The binder covers a patch of coproheme decarboxylase from Actinomycetota made of one face of a helix, the loop that follows it, and a neighboring proline-rich loop. The binder itself is a 63-residue miniprotein with two helices.

Target sequence: MSGREEVFVSFAVFQGIPGALTESDRELAVKEAADLLDRWSDRVETRGAYSIAGFRADADLMFWWISQSPDHLQELFVELRHTALGRALKPRENFVAVTRPAEFTRDHAPAFIQGKPPLHYICVYPYVRTTDWYLLPAEERSALLREHGMAGREFDDVQPNTTSAFGLGDFEWILTFEADELGRIVDLLRSLRATEARRYTKLEIPFFTGIRKDLAAAVADLP

Starting binder: GMTRRERIEKKMSQADFMVSYNFGAYQEAALEDENGQLAIDMKADYDAPIAEYDALKAELDAL

Predicted starting complex, target first:
């Protein structure tokens, strides 16, 4: 169908290889990677670079990429791995997901579709429902989803960005929350976990928390 | 105390949050069966905070 729009996202998570990028080499590596991201900016939006250092033992750096083309997401990922920065990184996880914003106006789209500014903290994690979820009558499922959504209403300073991962890997959904205060994401997740929909959660790992930084600052946090 | 403008703006922020959140639930349901009862219900839940936001914006503009 002409006019149907799909928007793909990638959360590319890396572990820094200790000592692989010396302090004297970091400035050039950052410039090379930044030039790469800039060359791609008409085809792939980089919503942020995030330092994960210290929030998880096995991950240090994440990028949030957005594109209408999954081919361009793959090409950028591959080209990054060929840079000096990319050669100093070990892939830890790469969540790929999709959304279709065509049914709503820009003013009522999710935050990343609307172009709302990214916020200081991010949490990204996958989600898989139990098989029983899909066997529930529609009335029961809608009531569970409604309760779950209403539990978040008081946390309007947190930006949710749920996208579909079904068919794109091992997960069904990628949950992404942004906030200017990390404790607000913590409180939101505790509220959401206290609803009856929680009974139908099969999987919510791995979970990544990051701080949005200029690329140079994020690379400076690498081991 | 919050002013009337501040109260309206807070309610608009909460409605906007619900739009973003409920879009995910609608997307999940529609991918399953866009004509199914779950998708119909989730679309209604998505549309309601949009209407609330629009009504609040009109009230704010009238201040």

Binder helix 1 runs past the target's G149, D156 and P160, while helix 2 reaches the target's S142, R146 and H108. Every structure and binding verdict here comes from computation, not experiment. Each trial mutates the current lead and is compared with it.

The first trial is F17W, in helix 1, and the binder's predicted hold on the target tightens. Phenylalanine already lies where the target's helix turns into a loop, against G152, R153, D156 and P160. Tryptophan keeps those neighbors, reaches G149 and L188, and hydrogen bonds to the target backbone at F155 and V158. A larger ring with an NH donor seems to suit a site that is partly greasy and partly exposed backbone. This becomes the current lead.

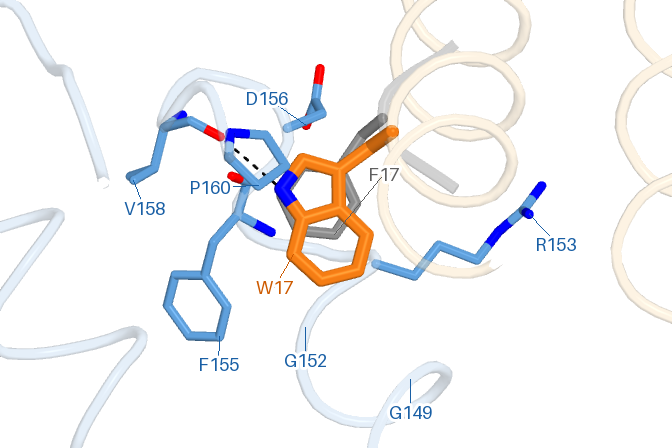
F17W near target G152, F155, V158 and P160, with the old side chain gray, the new one orange and target residues blue. Here and below, any dashes link polar atoms that lie close in one sampled model; the description keeps to bonds found in a majority of the models.

Next come D16G, E28S, I50L and E52L together. The short version: binding is predicted to be worse. Glycine gives up the salt bridge from binder D16 to target K116, and it tends to destabilize helices. Binder S28 and L50 still meet target W173 and H108, respectively, while position 52 loses a faint contact with target R153. D16G is a plausible culprit, but the trial cannot separate the four.

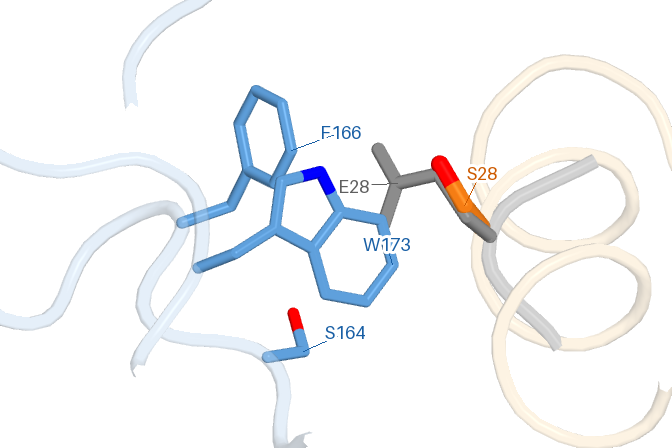
E28S with target S164, F166 and W173.

D54R modifies helix 2, and predicted affinity falls. The aspartate has no lasting contact with the target, and the arginine only grazes target H108. The contacts do not explain the drop.

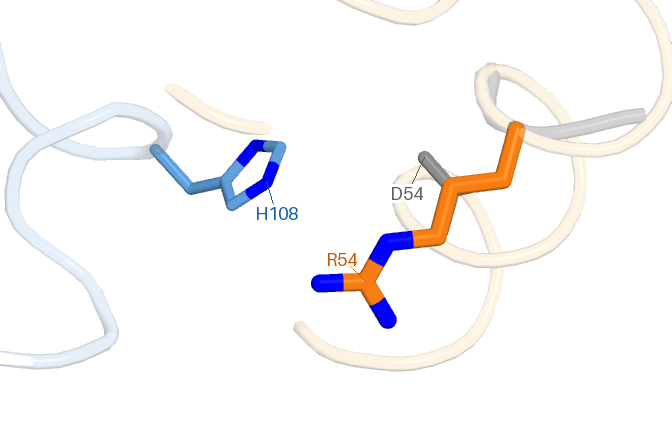
D54R with target H108.

The variant carrying F23Q, E32R, D41S and D54N is predicted to underperform the current lead by a wide margin. It cannot be placed reliably on the target, so only the old contacts are informative. Binder F23 rested on the target's P101, F104, A109 and P110, E32 paired with target R141, and D41 hydrogen bonded to target S142, while D54 had no regular partner. Removing a hydrophobic anchor and putting a positive charge near an arginine could both hurt, though neither is tested alone.

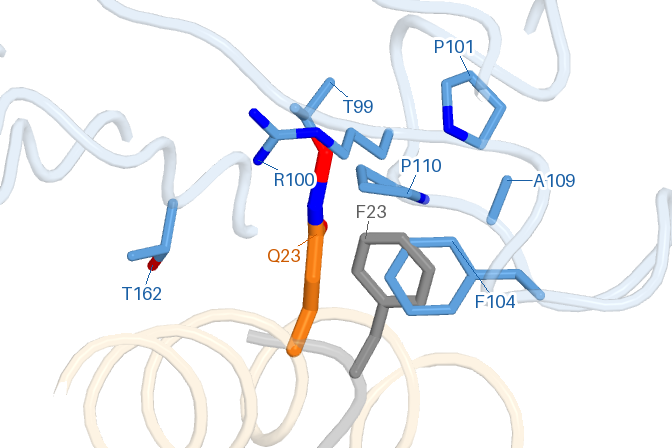
F23Q with target residues including P101, F104, A109 and P110.

With F23Y, M42W, D45E and E52D, the modelled grip loosens. On paper there are gains: binder Y23 hydrogen bonds to target T99 and the R100 backbone, W42 hydrogen bonds to target S142, and E45 preserves the salt bridge to target R146. D52 makes no lasting contact. However, binder W17 loses its bond to the target's F155 backbone, so the larger side chains may be nudging the binder out of position.

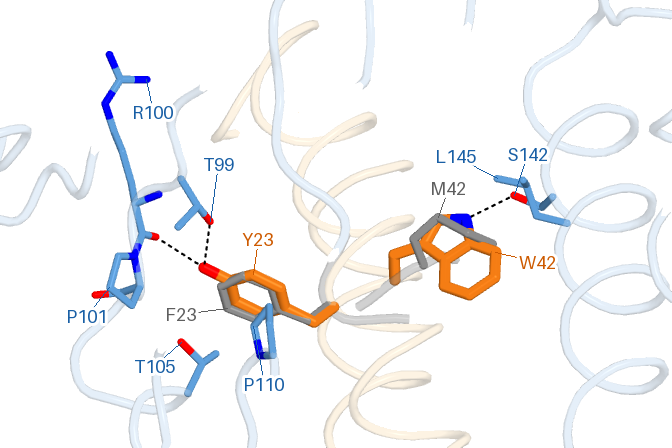
F23Y and M42W with target T99, R100, P101, S142 and L145.

For S13Y, in helix 1, the computed verdict is much worse binding. The serine hydrogen bonds to target D156, whereas the tyrosine merely leans against it. Binder Q14 and W17 also lose touch with D156, and W17 loses its bond to the target's F155 backbone. The ring probably crowds a spot that fits a small hydroxyl.

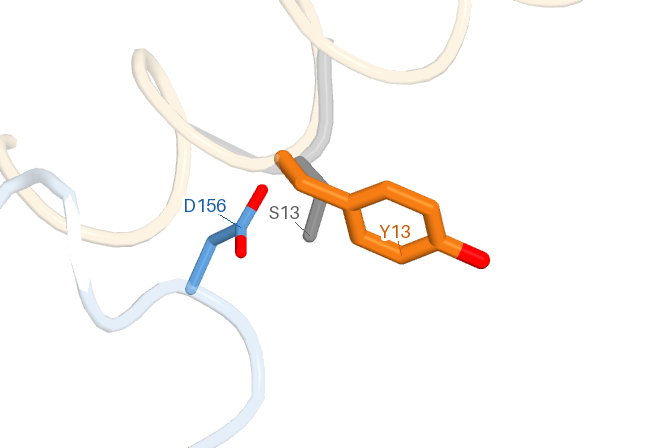
S13Y with target D156.

L31E puts an acid farther along helix 1, and computed affinity rises. Leucine only brushes the target's R100 and S164. Glutamate forms a salt bridge with the former and a hydrogen bond with the latter, apparently a better match for this polar spot. Binder E28 also picks up a salt bridge with target R141. L31E joins F17W in the current lead.

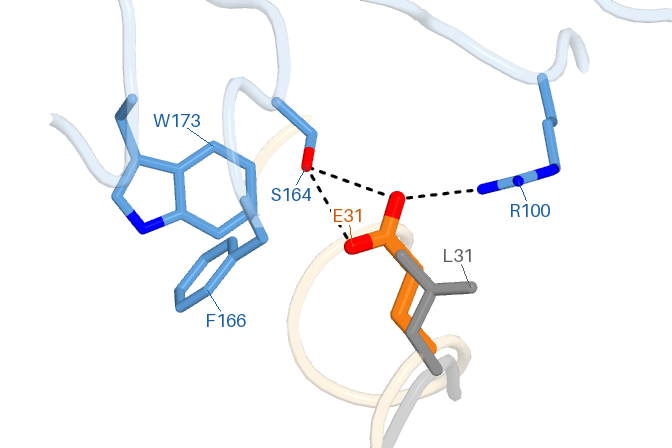
L31E with target R100, S164, F166 and W173.

The E31H variant is expected to bind less well than the current lead. Histidine loses both the salt bridge and the hydrogen bond, making only glancing contact with target R100 and F166. Taken with the leucine result, this suggests that position 31 needs negative charge, and that polarity alone is not enough.

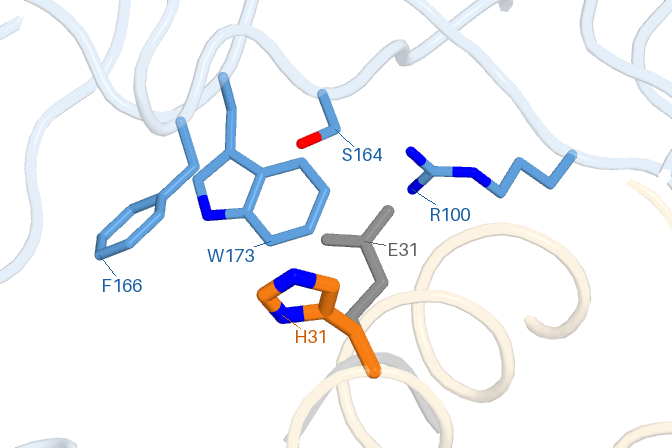
E31H with target R100, S164, F166 and W173.

With S20A, Y21F, G24A and A25F, all in the middle of helix 1, the predicted hold tightens. Binder F21 gives up tyrosine's hydrogen bond to target H148 but stays against H148 and G149, adding contacts with P160, F177 and L192. Binder A20 keeps serine's contact with target P160, A24 settles against target T162, and F25 turns a faint contact with target L145 into a solid one. Binder E31 also gains a salt bridge to target R4.

A more hydrophobic face plausibly suits this largely nonpolar patch, and alanine favors a helix more than glycine or serine does. No single mutation can claim the credit, and all four enter the current lead.

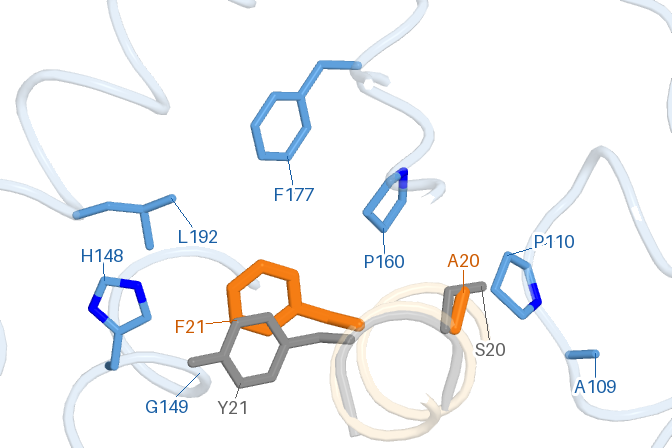
Y21F and S20A with target H148, G149, P160, F177 and L192.

E52D now appears on its own, and the expected result is no change in binding. Neither acid keeps a contact with the target, so shortening this helix 2 side chain seems to matter little. The current lead keeps E52.

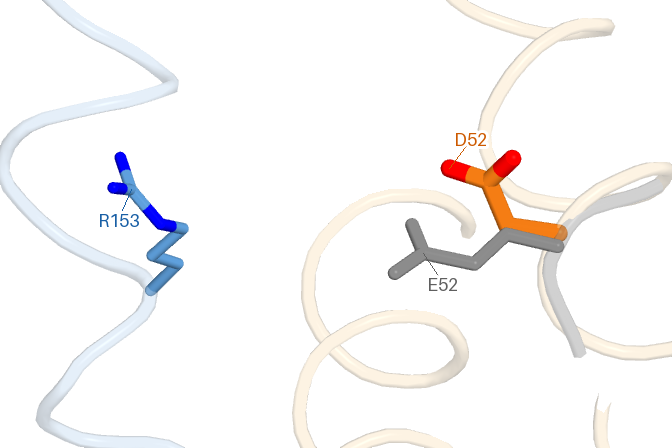
E52D with target R153.

M18F brings another ring into helix 1, and predicted affinity drops. Phenylalanine touches the same target residues as methionine: G149, M150 and R153. A rigid ring may fit the helix surface less comfortably than a flexible chain. The salt bridge from binder E31 to target R4 also disappears, but the contacts offer no firm explanation.

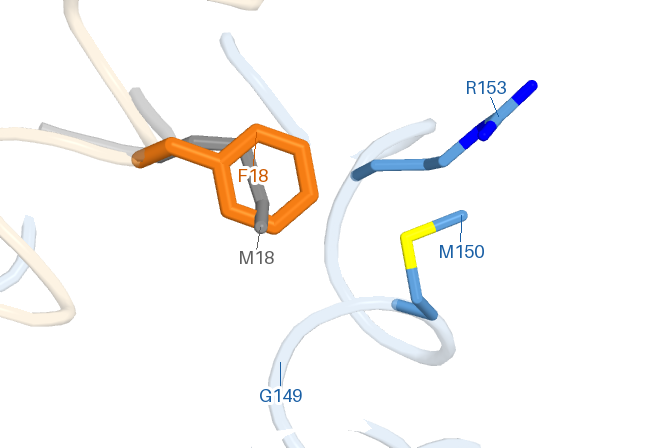
M18F with target G149, M150 and R153.

The W17L variant is predicted to trail the current lead. Leucine retains target R153, D156 and P160 but loses G152, L188 and the backbone hydrogen bonds. Binder S13 and Q14 also let go of target D156, and new bonds from binder D16 to target H108 and Q114 evidently do not compensate. Like phenylalanine, leucine lacks tryptophan's reach and its NH, which probably explains why both fare worse.

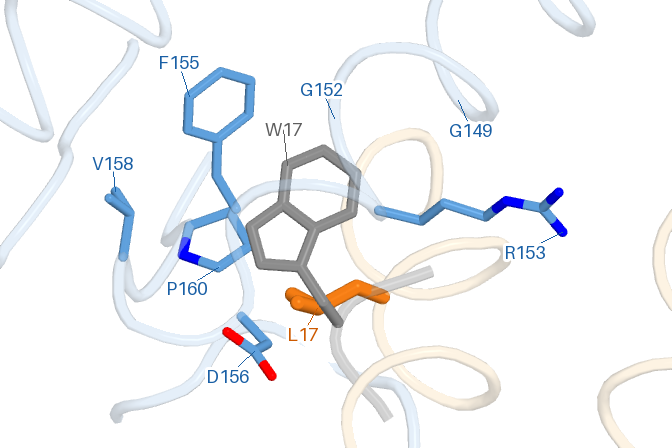
W17L with target G152, F155, D156, V158 and P160.

With F23W, the modelled hold is essentially unchanged. Tryptophan covers the target's P101, A109 and P110 just as phenylalanine does, and its added hydrogen bond to target T99 brings no clear benefit. The current lead keeps F23.

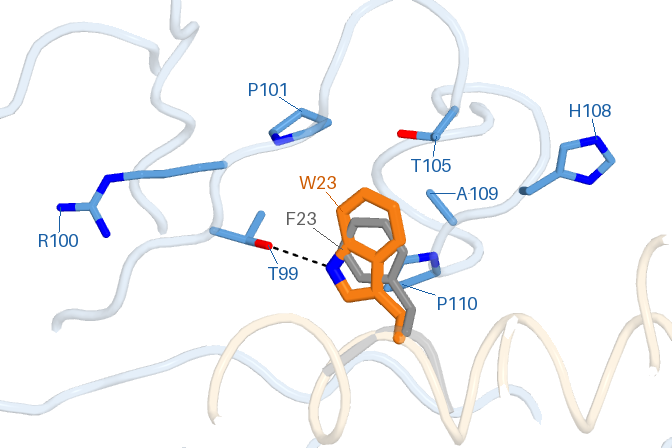
F23W with target T99, P101, A109 and P110.

The short version for F23L: binding is predicted to be weaker. Leucine still meets target A109 and P110 but no longer reaches P101, and binder E31 loses target R4. Aromatic rings stack well against proline, so spanning both prolines may be what phenylalanine and tryptophan contribute.

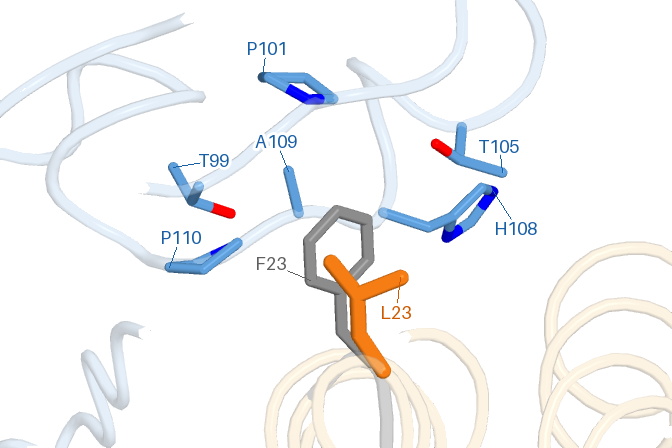
F23L with target P101, A109 and P110.

D41K reverses a charge on helix 2, and computed affinity falls sharply. Lysine finds a salt bridge with target E139 but gives up aspartate's hydrogen bond to target S142, and binder Q37 loses contact with target A138. The target's helix also carries R141 and R146, so a positive charge may be unwelcome here despite its new partner.

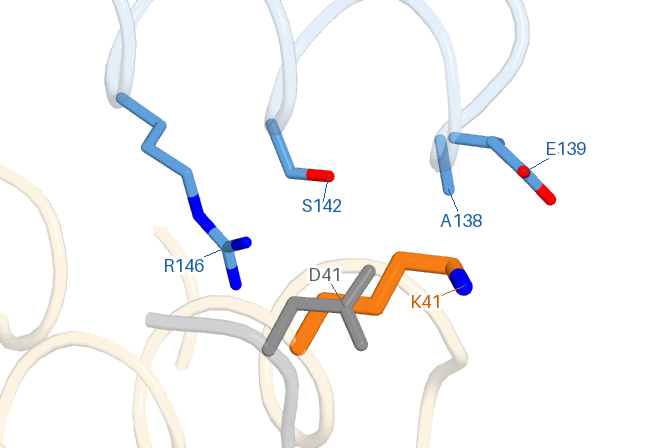
D41K with target A138, E139, S142 and R146.

The M18L variant is predicted to bind about as well as the current lead, which keeps M18. Leucine stays against target G149 while losing M150 and R153, so those contacts appear dispensable. The bridge from binder E31 to target R4 vanishes here too, suggesting that its loss alone does not account for the M18F or F23L results.

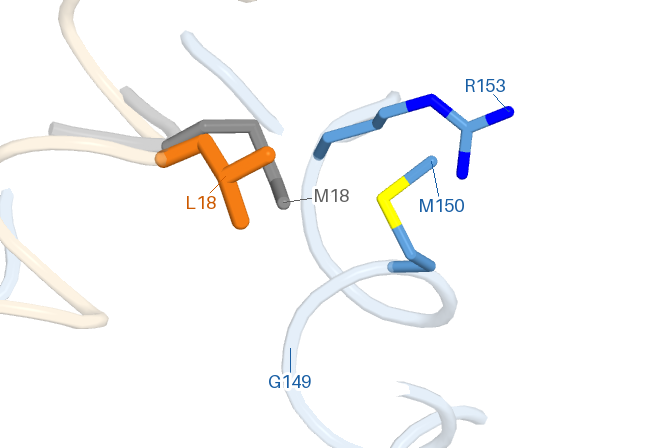
M18L with target G149, M150 and R153.

The best design overall carries F17W, S20A, Y21F, G24A, A25F and L31E. It is predicted to bind far better than the starting binder, with a confidently modelled interface.

Final binder: GMTRRERIEKKMSQADWMVAFNFAFYQEAAEEDENGQLAIDMKADYDAPIAEYDALKAELDAL

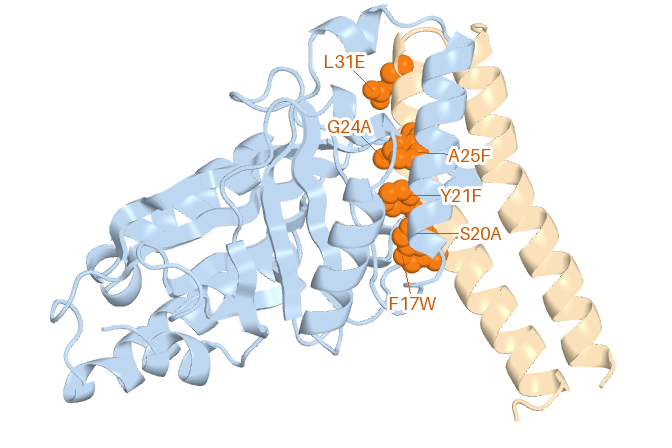
The final complex, with the target pale blue, the binder pale orange and side chains that differ from the start shown as orange spheres.

Against this target, the predictions favor a hydrophobic face on binder helix 1 with well-placed polar groups around it. Position 17 does best as tryptophan, combining bulk with hydrogen bonds to the target backbone. Position 23 wants phenylalanine or tryptophan across target P101 and P110, and position 18 accepts methionine or leucine. Phenylalanines at 21 and 25 with alanines at 20 and 24 are favored as a set.

Around that core, the predictions favor a small hydrogen-bonding serine at binder position 13 for target D156, glutamate at 31 for target R100, and aspartate at 41 for target S142. Binder D16, E28, E32 and D45 also pair with basic target residues, though none is tested alone. The changes to avoid are a bulky ring at 13 or 18, leucine at 17 or 23, losing the negative charge at 31, and adding a positive one at 41 or 54.